Designing a minibinder against a GreA/GreB domain protein

Target sequence: MLNVCSRSNCTRQPIFQDASQYILLQPQRLQSLLNNLDTASHQRSRFDVCVRVGSTVTLRQRASGEQITFQVVIPQRAVPLEHKISILSPIGSAVLGCHRGARIKLDWRGQESCWEVMNINSK

Starting binder sequence: NELREVLYEIAEILKHFDLEELEQARSVFRNLLRKRRNKDDSYMRRRLREVFRSIEEMIEKKKKKEKQ

Predicted starting complex, target first:
């Protein structure tokens, strides 16, 4: 029987890994990424705090209750084992532009997961 | 600035795509530009057009290599 990963440091999951070839060739995902990026770059008020490039985000997986904290970065700076997650990963592209309390549903390679944004710390 | 930097990084990643993938990417970016026609977000459109031109240049370069 294979052990499940430990509750900490589960950034080895595919949704945290670079998926640039998939995302850049899928119109809907790329359009969503660009819209989220545009929204994130136009911070209009302090009540409009959202995930941007450089943000540190804490997500809670709804099924397990497990939480993970990572920084959203450009692909060149991604080091998933150090919790630096590419905007061209499944989760990074989905979380960009989200506000606290937002729910994210991912379907990656037939695996569904649901996440909630618990905290955003912008630098 | 941040949007421009991200799109620059995307263009750098696209350089590693093969010809078939680049032709698909060209179609994707052409469609994105078409869909944003009525939004009057000239900054985003300008940045996307720059990436589109880069893709076309990449395609031409790879076609030239294949003829050698």
């Amino acid at each position: 029987m294979l052990n499940v990963c430990s509750r900490s440091n589960c950034t080895r999951q595919p949704i945290f890994q670079d998926a640039s070839q998939y995302i850049l060739l899928q119109p809907q995902r790329l359009q969503s990424l660009l819209n989220n990026l545009d929204t994130a770059s136009h911070q209009r008020s302090r009540f409009d705090v959202c995930v941007r490039v450089g943000s540190t985000v804490t997500l809670r997986q709804r099924a397990s209750g497990e939480q993970i904290t990572f920084q959203v970065v450009i692909p060149q700076r991604a080091v998933p084992l150090e919790h630096k997650i590419s905007i061209l990963s499944p989760i990074g592209s989905a979380v960009l532009g989200c506000h606290r309390g937002a729910r994210i549903k991912l379907d990656w390679r037939g695996q569904e997961s649901c996440w909630e944004v618990m905290n955003i710390n912008s630098k | 600035n941040e949007l421009r930097e991200v799109l620059y990084e995307i263009a750098e990643i696209l350089k590693h795509f093969d010809l078939e993938e680049l032709e698909q990417a060209r179609s994707v970016f052409r469609n994105l530009l078409r869909k944003r026609r009525n939004k009057d977000d000239s900054y985003m459109r300008r940045r996307l057009r720059e990436v589109f031109r880069s893709i076309e240049e990449m395609i031409e370069k790879k076609k030239k290599k294949e003829k050698q």

The target is a transcription elongation factor GreA/GreB C-terminal domain-containing protein from Pseudidiomarina. Its site is a helical surface bearing Leu24, Leu25, Leu30, Leu34 and Leu37, extended by the loop residues Val53, Ile74 and Ile87 and bordered by polar Gln31, Asp38, Gln76 and Arg77. The 68-residue binder meets it with three helices. All structures and binding outcomes here are predictions, untested by experiment.

Each variant changes the parent sequence, the best binder so far. Residues below belong to the binder unless assigned to the target.

1. What do Leu3Ile, Phe17Leu, Lys35Glu and Met44Glu do together? Computed binding goes down sharply. In the loop after helix 1, Leu17 loses the phenylalanine's contacts with target Leu24 and Leu25. On helix 3, Glu44 gives up target Leu34 and puts a negative charge beside target Asp38. Repulsion and lost nonpolar contact may outweigh a new hydrogen bond from Glu35 to target Gln31.

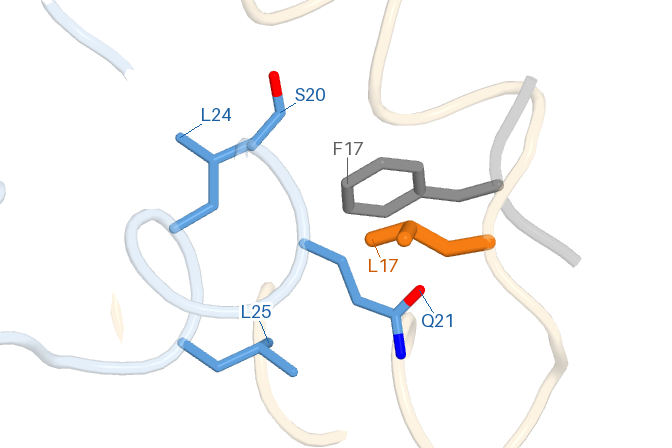
Phe17Leu near target Ser20, Gln21, Leu24 and Leu25, with the old side chain gray, the new one orange and target residues blue. Here and below, any dashes link polar atoms that lie close in one sampled model; the description keeps to bonds found in a majority of the models.

2. How does Phe29Val, on helix 2, fare alone? This variant is far less likely to bind, by the model. Phe29 rests against target Leu30, whereas valine finds no lasting partner, and Gln24 loses its hydrogen bond to the backbone of target Leu25. Both side chains are nonpolar, so size and shape probably make the difference.

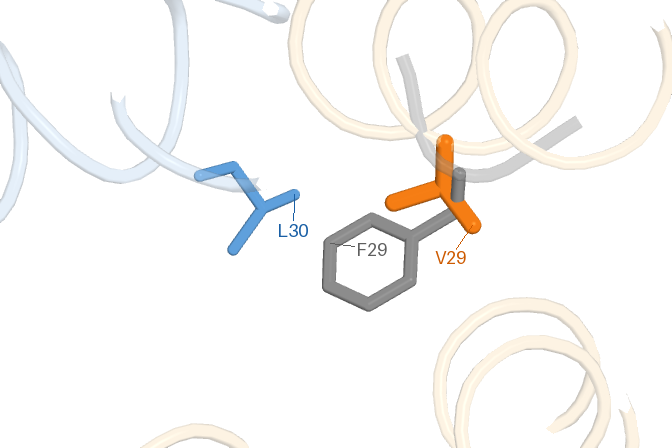
Phe29Val beside target Leu30.

3. What happens with Glu2Leu, Leu7Arg, Phe29Trp and Lys35Ser? They are predicted to impair binding severely. In the parent sequence, Glu2 hydrogen-bonds to the backbone of target Val53 and Phe29 meets target Leu30, but the variant cannot be placed reliably. A bulkier ring at 29 or a charge near target Leu34 at 7 could be responsible, though there are no dependable contacts to tell us.

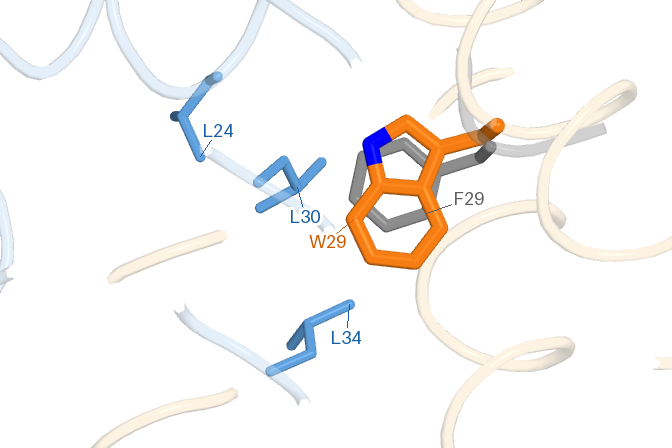
Phe29Trp, with the variant laid onto the earlier pose, near target Leu24, Leu30 and Leu34.

4. Where do Glu2Asp, Ile10Met, Ile13Arg and Phe17His lead? Computed binding goes down. Met10 reaches beyond target Leu24 to target Leu30 and Leu88, and Arg13 forms a salt bridge with target Asp18. However, positions 13 and 17 both let go of target Leu24, and the shorter Asp2 loses the hydrogen bond to target Val53. The gains apparently do not cover the losses.

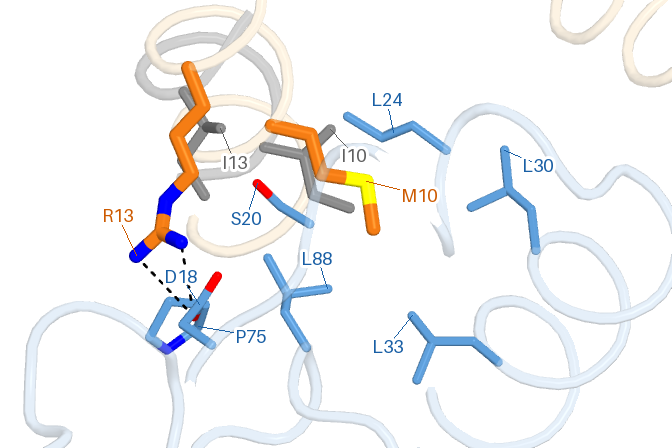
Ile13Arg and Ile10Met among target residues including Asp18, Leu24, Leu30 and Leu88.

5. What comes of Met44Phe by itself? It is predicted to improve binding, and this variant becomes the parent sequence. Methionine lay against target Leu34 and Asp38, while the ring lies against target Leu37 and Asp38. The binder shifts, bringing Val28 onto target Leu30 and Gln31 and Phe29 onto target Leu34, as Ile13 and Phe17 shed some contacts. The benefit may come from seating helix 2 more fully on the target's leucines.

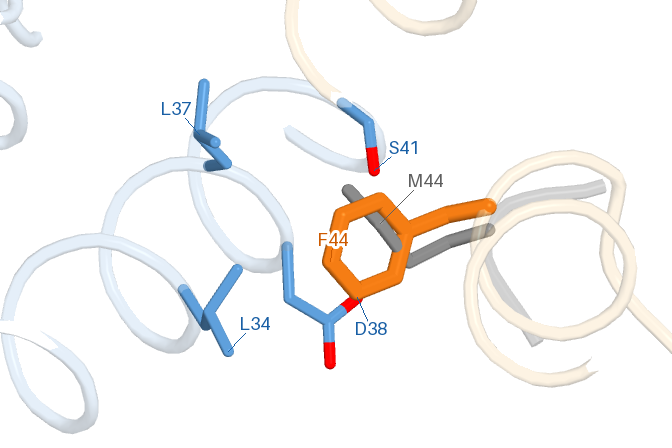
Met44Phe, with the old binder laid onto the new pose, near target Leu34, Leu37, Asp38 and Ser41.

6. What if that position takes a positive charge, through Phe44Lys? The variant is less likely to bind, by the model. Lys44 makes a salt bridge with target Asp38 but leaves target Leu37. The binder moves, parting Val28 from target Gln31 and Phe29 from target Leu34. A surface charge pair competes with water and may be worth less than the packing it displaces.

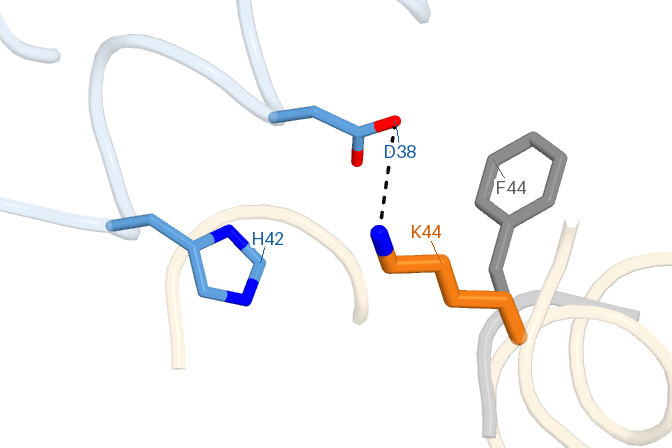
Phe44Lys, with the old binder laid onto the new pose, near target Asp38 and His42.

7. How does the binder respond to Glu2Tyr, Glu9Thr, Ile10Glu and Phe29Gln? Computed binding drops steeply, and no trustworthy arrangement of the complex emerges. In the parent sequence, Ile10 covers target Leu24 and Phe29 covers target Leu30 and Leu34. Burying polar groups against leucines is costly, which makes these two changes plausible causes, although neither is isolated.

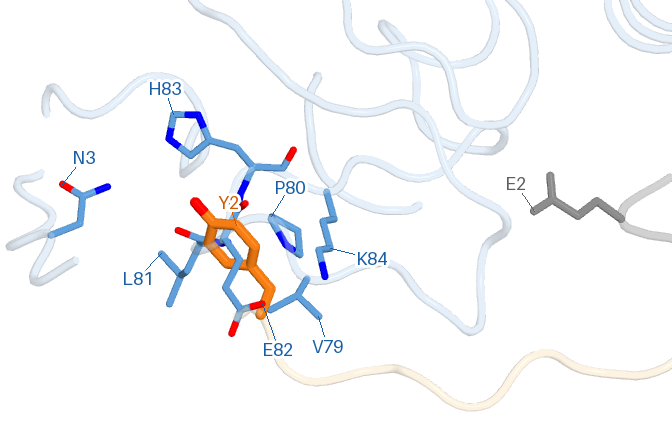
Glu2Tyr, with the variant laid onto the earlier pose, near target Asn3 and Val79 through Lys84.

8. What is the effect of Glu2Asp, Val6Ile, Ile13Lys and Val51Thr? Computed binding is about the same, and the parent sequence stays. Asp2 loses a salt bridge to target Arg77, while Arg36 gains one to target Asp38. Ile6 preserves the nonpolar contact with target Leu37 and Ile87, and Lys13 still touches target Leu24, perhaps through its long carbon chain. Position 51 has no settled contact before or after.

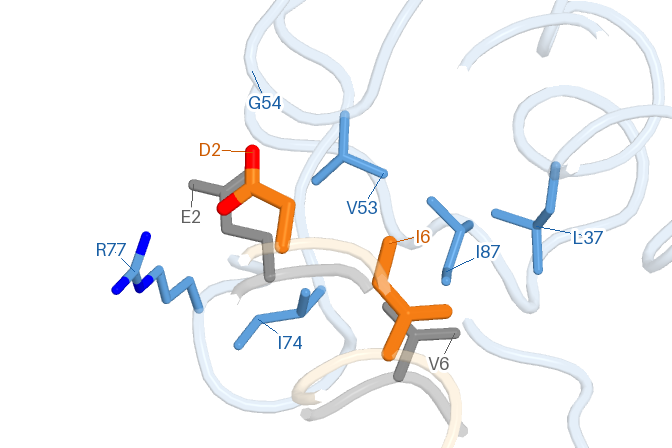
Val6Ile and Glu2Asp with target residues including Leu37, Val53, Arg77 and Ile87.

9. What about Tyr8Arg, Ile13Lys, Asp18Ser and Ala25Val? The variant is about as likely to bind, by the model, and is not kept. Positions 8 and 18 remain off the interface, Lys13 trades target Leu24 for target Ser20, and Val25 settles against target Leu30, which alanine only grazed. These modest differences may cancel out.

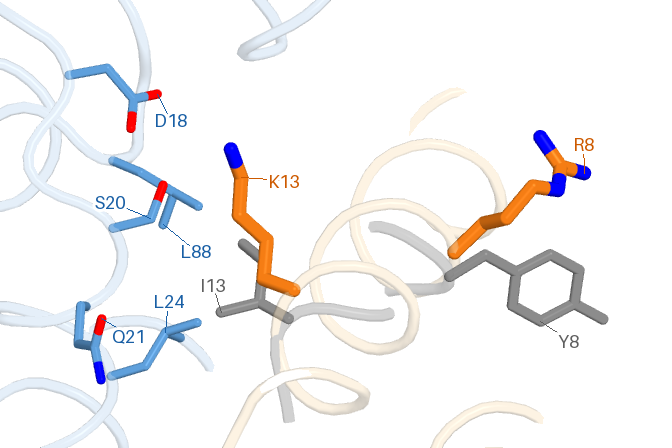
Ile13Lys and Tyr8Arg with target Asp18, Ser20, Gln21, Leu24 and Leu88.

10. What does Phe44Leu do on its own? It is predicted to diminish binding. Leucine keeps contact with target Asp38 but misses target Leu37. As the binder shifts, Val28 leaves target Leu30 and Gln31, and Phe29 leaves target Leu34. These are the contacts that arrived with Phe44, which suggests that nonpolar character alone cannot hold that pose.

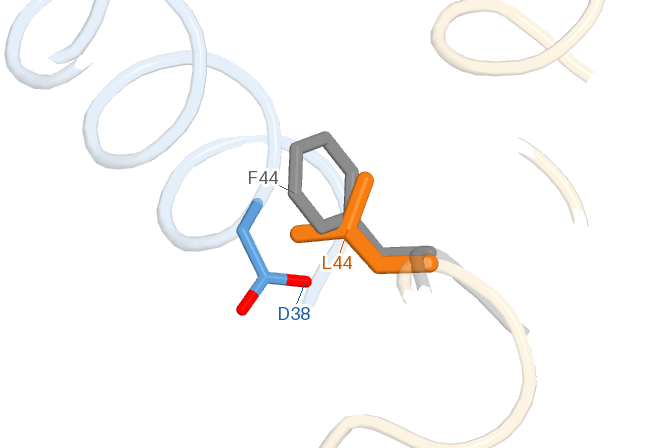
Phe44Leu, with the old binder laid onto the new pose, beside target Asp38.

11. And when Phe44Leu comes with Glu2Lys, Glu21Leu and Phe29Leu? The set is predicted to impair binding greatly, leaving the binder's position uncertain. It removes both rings that met target Leu30, Leu34 and Leu37, and it reverses a charge that paired with target Arg77. Any of these could contribute.

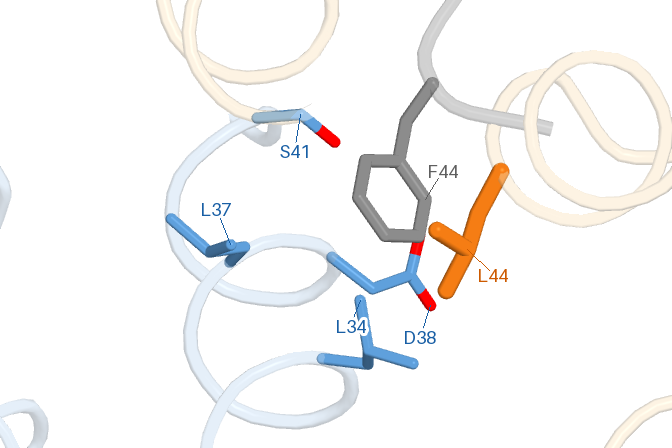
Phe44Leu near target Leu34, Leu37, Asp38 and Ser41.

12. What follows from Phe17Ala alone? Computed binding holds about level, and the parent sequence is retained. The ring lay against target Leu24 and Leu25, whereas alanine merely brushes the latter. Elsewhere, Glu9 gains a hydrogen bond to target Gln76 and Leu48 loses target Leu34. In this background, the loop's aromatic contact seems dispensable.

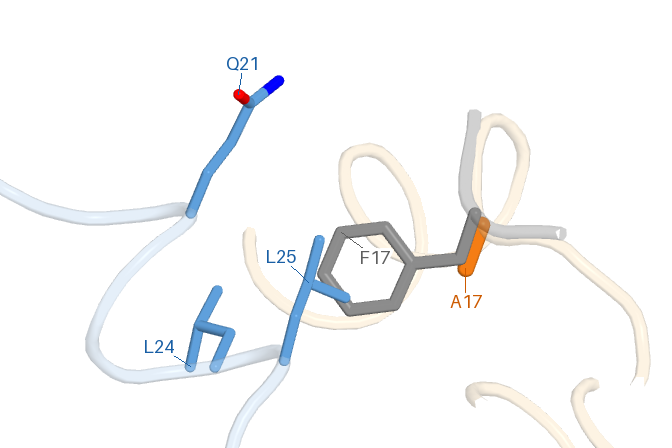
Phe17Ala near target Gln21, Leu24 and Leu25.

13. How does Gln24Trp, on helix 2, turn out? The variant is much less likely to bind, by the model. Both side chains touch target Pro27, and Glu9 even gains a hydrogen bond to target Gln76. The large indole may fit poorly, but the contacts do not explain the result.

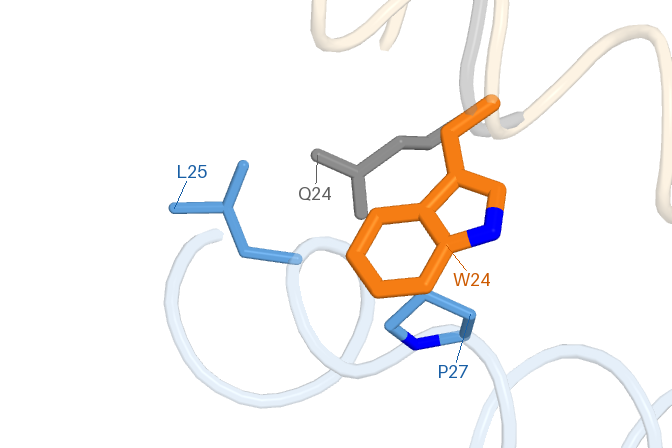
Gln24Trp beside target Leu25 and Pro27.

14. What should we expect from Val6Asp, Phe17Glu, Leu32Phe and Arg37Met? Together they are predicted to diminish binding. Val6 sat among target Leu37, Ile74 and Ile87, and aspartate retains only the last. Phe32 extends to target Asn35 and Asp38, and Glu17 hydrogen-bonds to target Gln21. These additions may fail to offset the cost of a charge in a nonpolar patch.

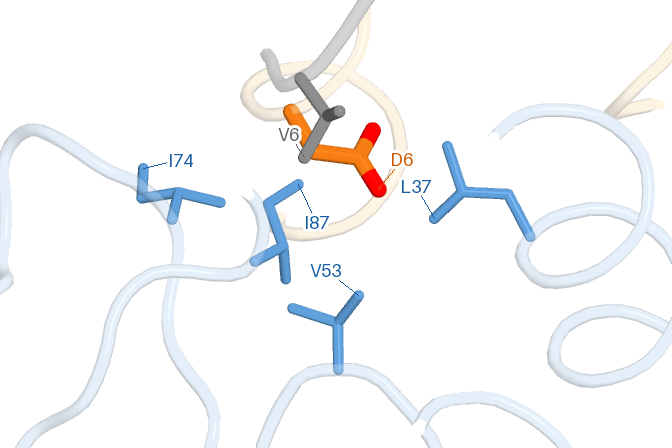
Val6Asp among target Leu37, Val53, Ile74 and Ile87.

15. Where do Glu5Asp, Ile13Thr, Phe44Gln and Leu48Asp leave the design? Computed binding is roughly unchanged, and the changes are not carried forward. Asp5 loses the salt bridge to target Arg77, and positions 44 and 48 disengage. The binder shifts, with Thr13 meeting target Pro75 and Leu88, Glu9 meeting target Ile74 and Gln76, and Ile10 meeting target Ile87. New contacts along helix 1 may compensate, so the value of Phe44 seems to depend on context.

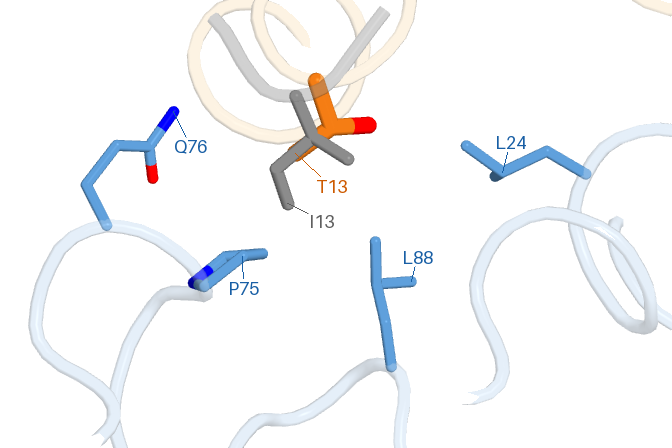
Ile13Thr, with the old binder laid onto the new pose, near target Leu24, Pro75, Gln76 and Leu88.

16. What results from Leu7Phe, Glu9Thr, Glu21His and Asn31Arg? They are predicted to boost binding, and this variant becomes the parent sequence. Phe7 rests on target Leu34, which leucine only skimmed. Thr9 keeps target Pro75 and adds a hydrogen bond to target Gln76, while His21 stays on target Leu25. Arg31 hydrogen-bonds to target Gln31, where asparagine had no regular partner, and Arg36 gains a salt bridge to target Asp38. Fuller packing and polar bonds at the rim may both help, but no single change can take the credit.

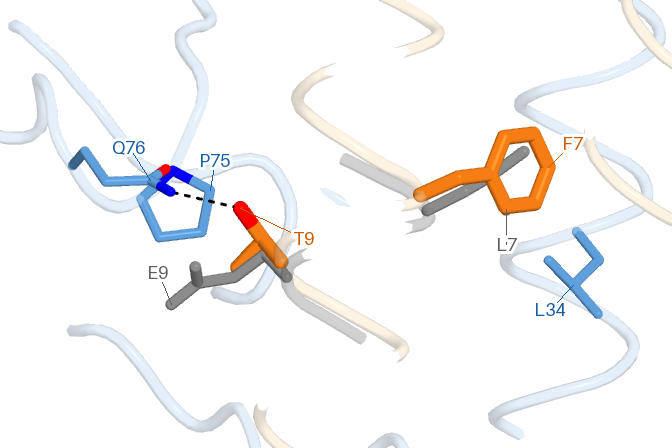
Glu9Thr and Leu7Phe with target Leu34, Pro75 and Gln76.

17. How does Asp18Ser fare alone? Computed binding stays about the same, and the change is not kept. Neither side chain engages the target from this loop. The salt bridge from Arg36 to target Asp38 disappears, which suggests that it contributes little.

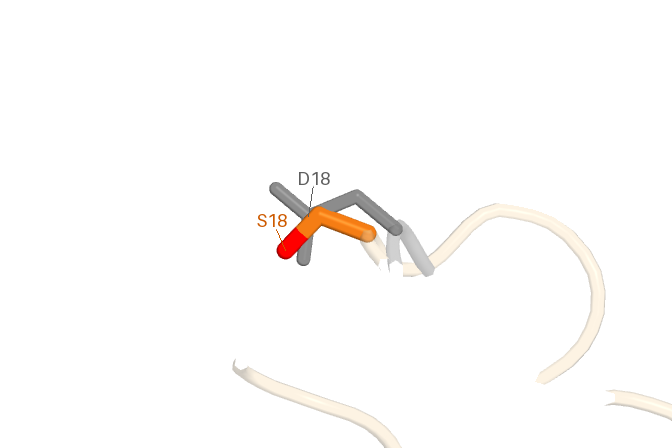
Asp18Ser, with no target residue close enough to be drawn.

The best design is variant 16, which carries Leu7Phe, Glu9Thr, Glu21His, Asn31Arg and Met44Phe. By the model, it is far more likely to bind than the starting design, and its interface is predicted with confidence.

Final binder sequence: NELREVFYTIAEILKHFDLEHLEQARSVFRRLLRKRRNKDDSYFRRRLREVFRSIEEMIEKKKKKEKQ

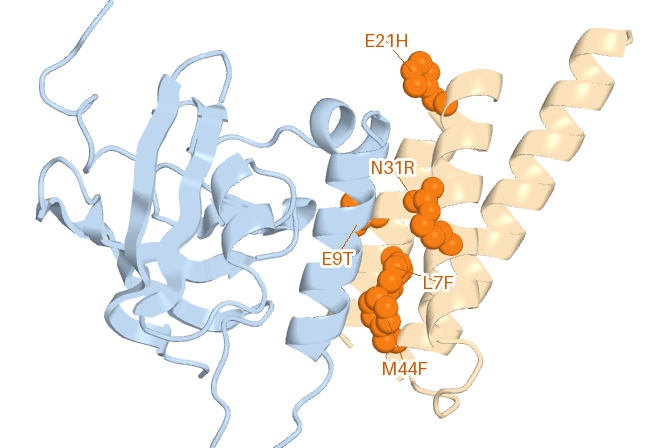
The final complex, with the target pale blue, the binder pale orange and side chains that differ from the start as orange spheres.

So what does this target want from a binder? The predictions favor well-fitted nonpolar cover for its helical leucines. Phe29, on target Leu30 and Leu34, appears central: valine alone is strongly disfavored, and every combination that replaces the residue also fares badly. At 44, phenylalanine against target Leu37 is preferred to methionine, leucine or lysine, although a shifted pose can manage without it. Nonpolar Val6, Phe7, Ile10, Val28 and Leu32 fill out this surface, with isoleucine apparently acceptable at 6.

At the rim, the favored design offers polar partners: Glu5 for target Arg77, Thr9 for target Gln76 and Arg31 for target Gln31, none of them tested alone. Positions 13, 17 and 18 allow some latitude. The predictions argue against tryptophan at 24 and against trading the ring at 44 for a salt bridge. Less certainly, since those changes came in groups, they also disfavor acidic side chains at 6 and 10, where the binder faces nonpolar parts of the target.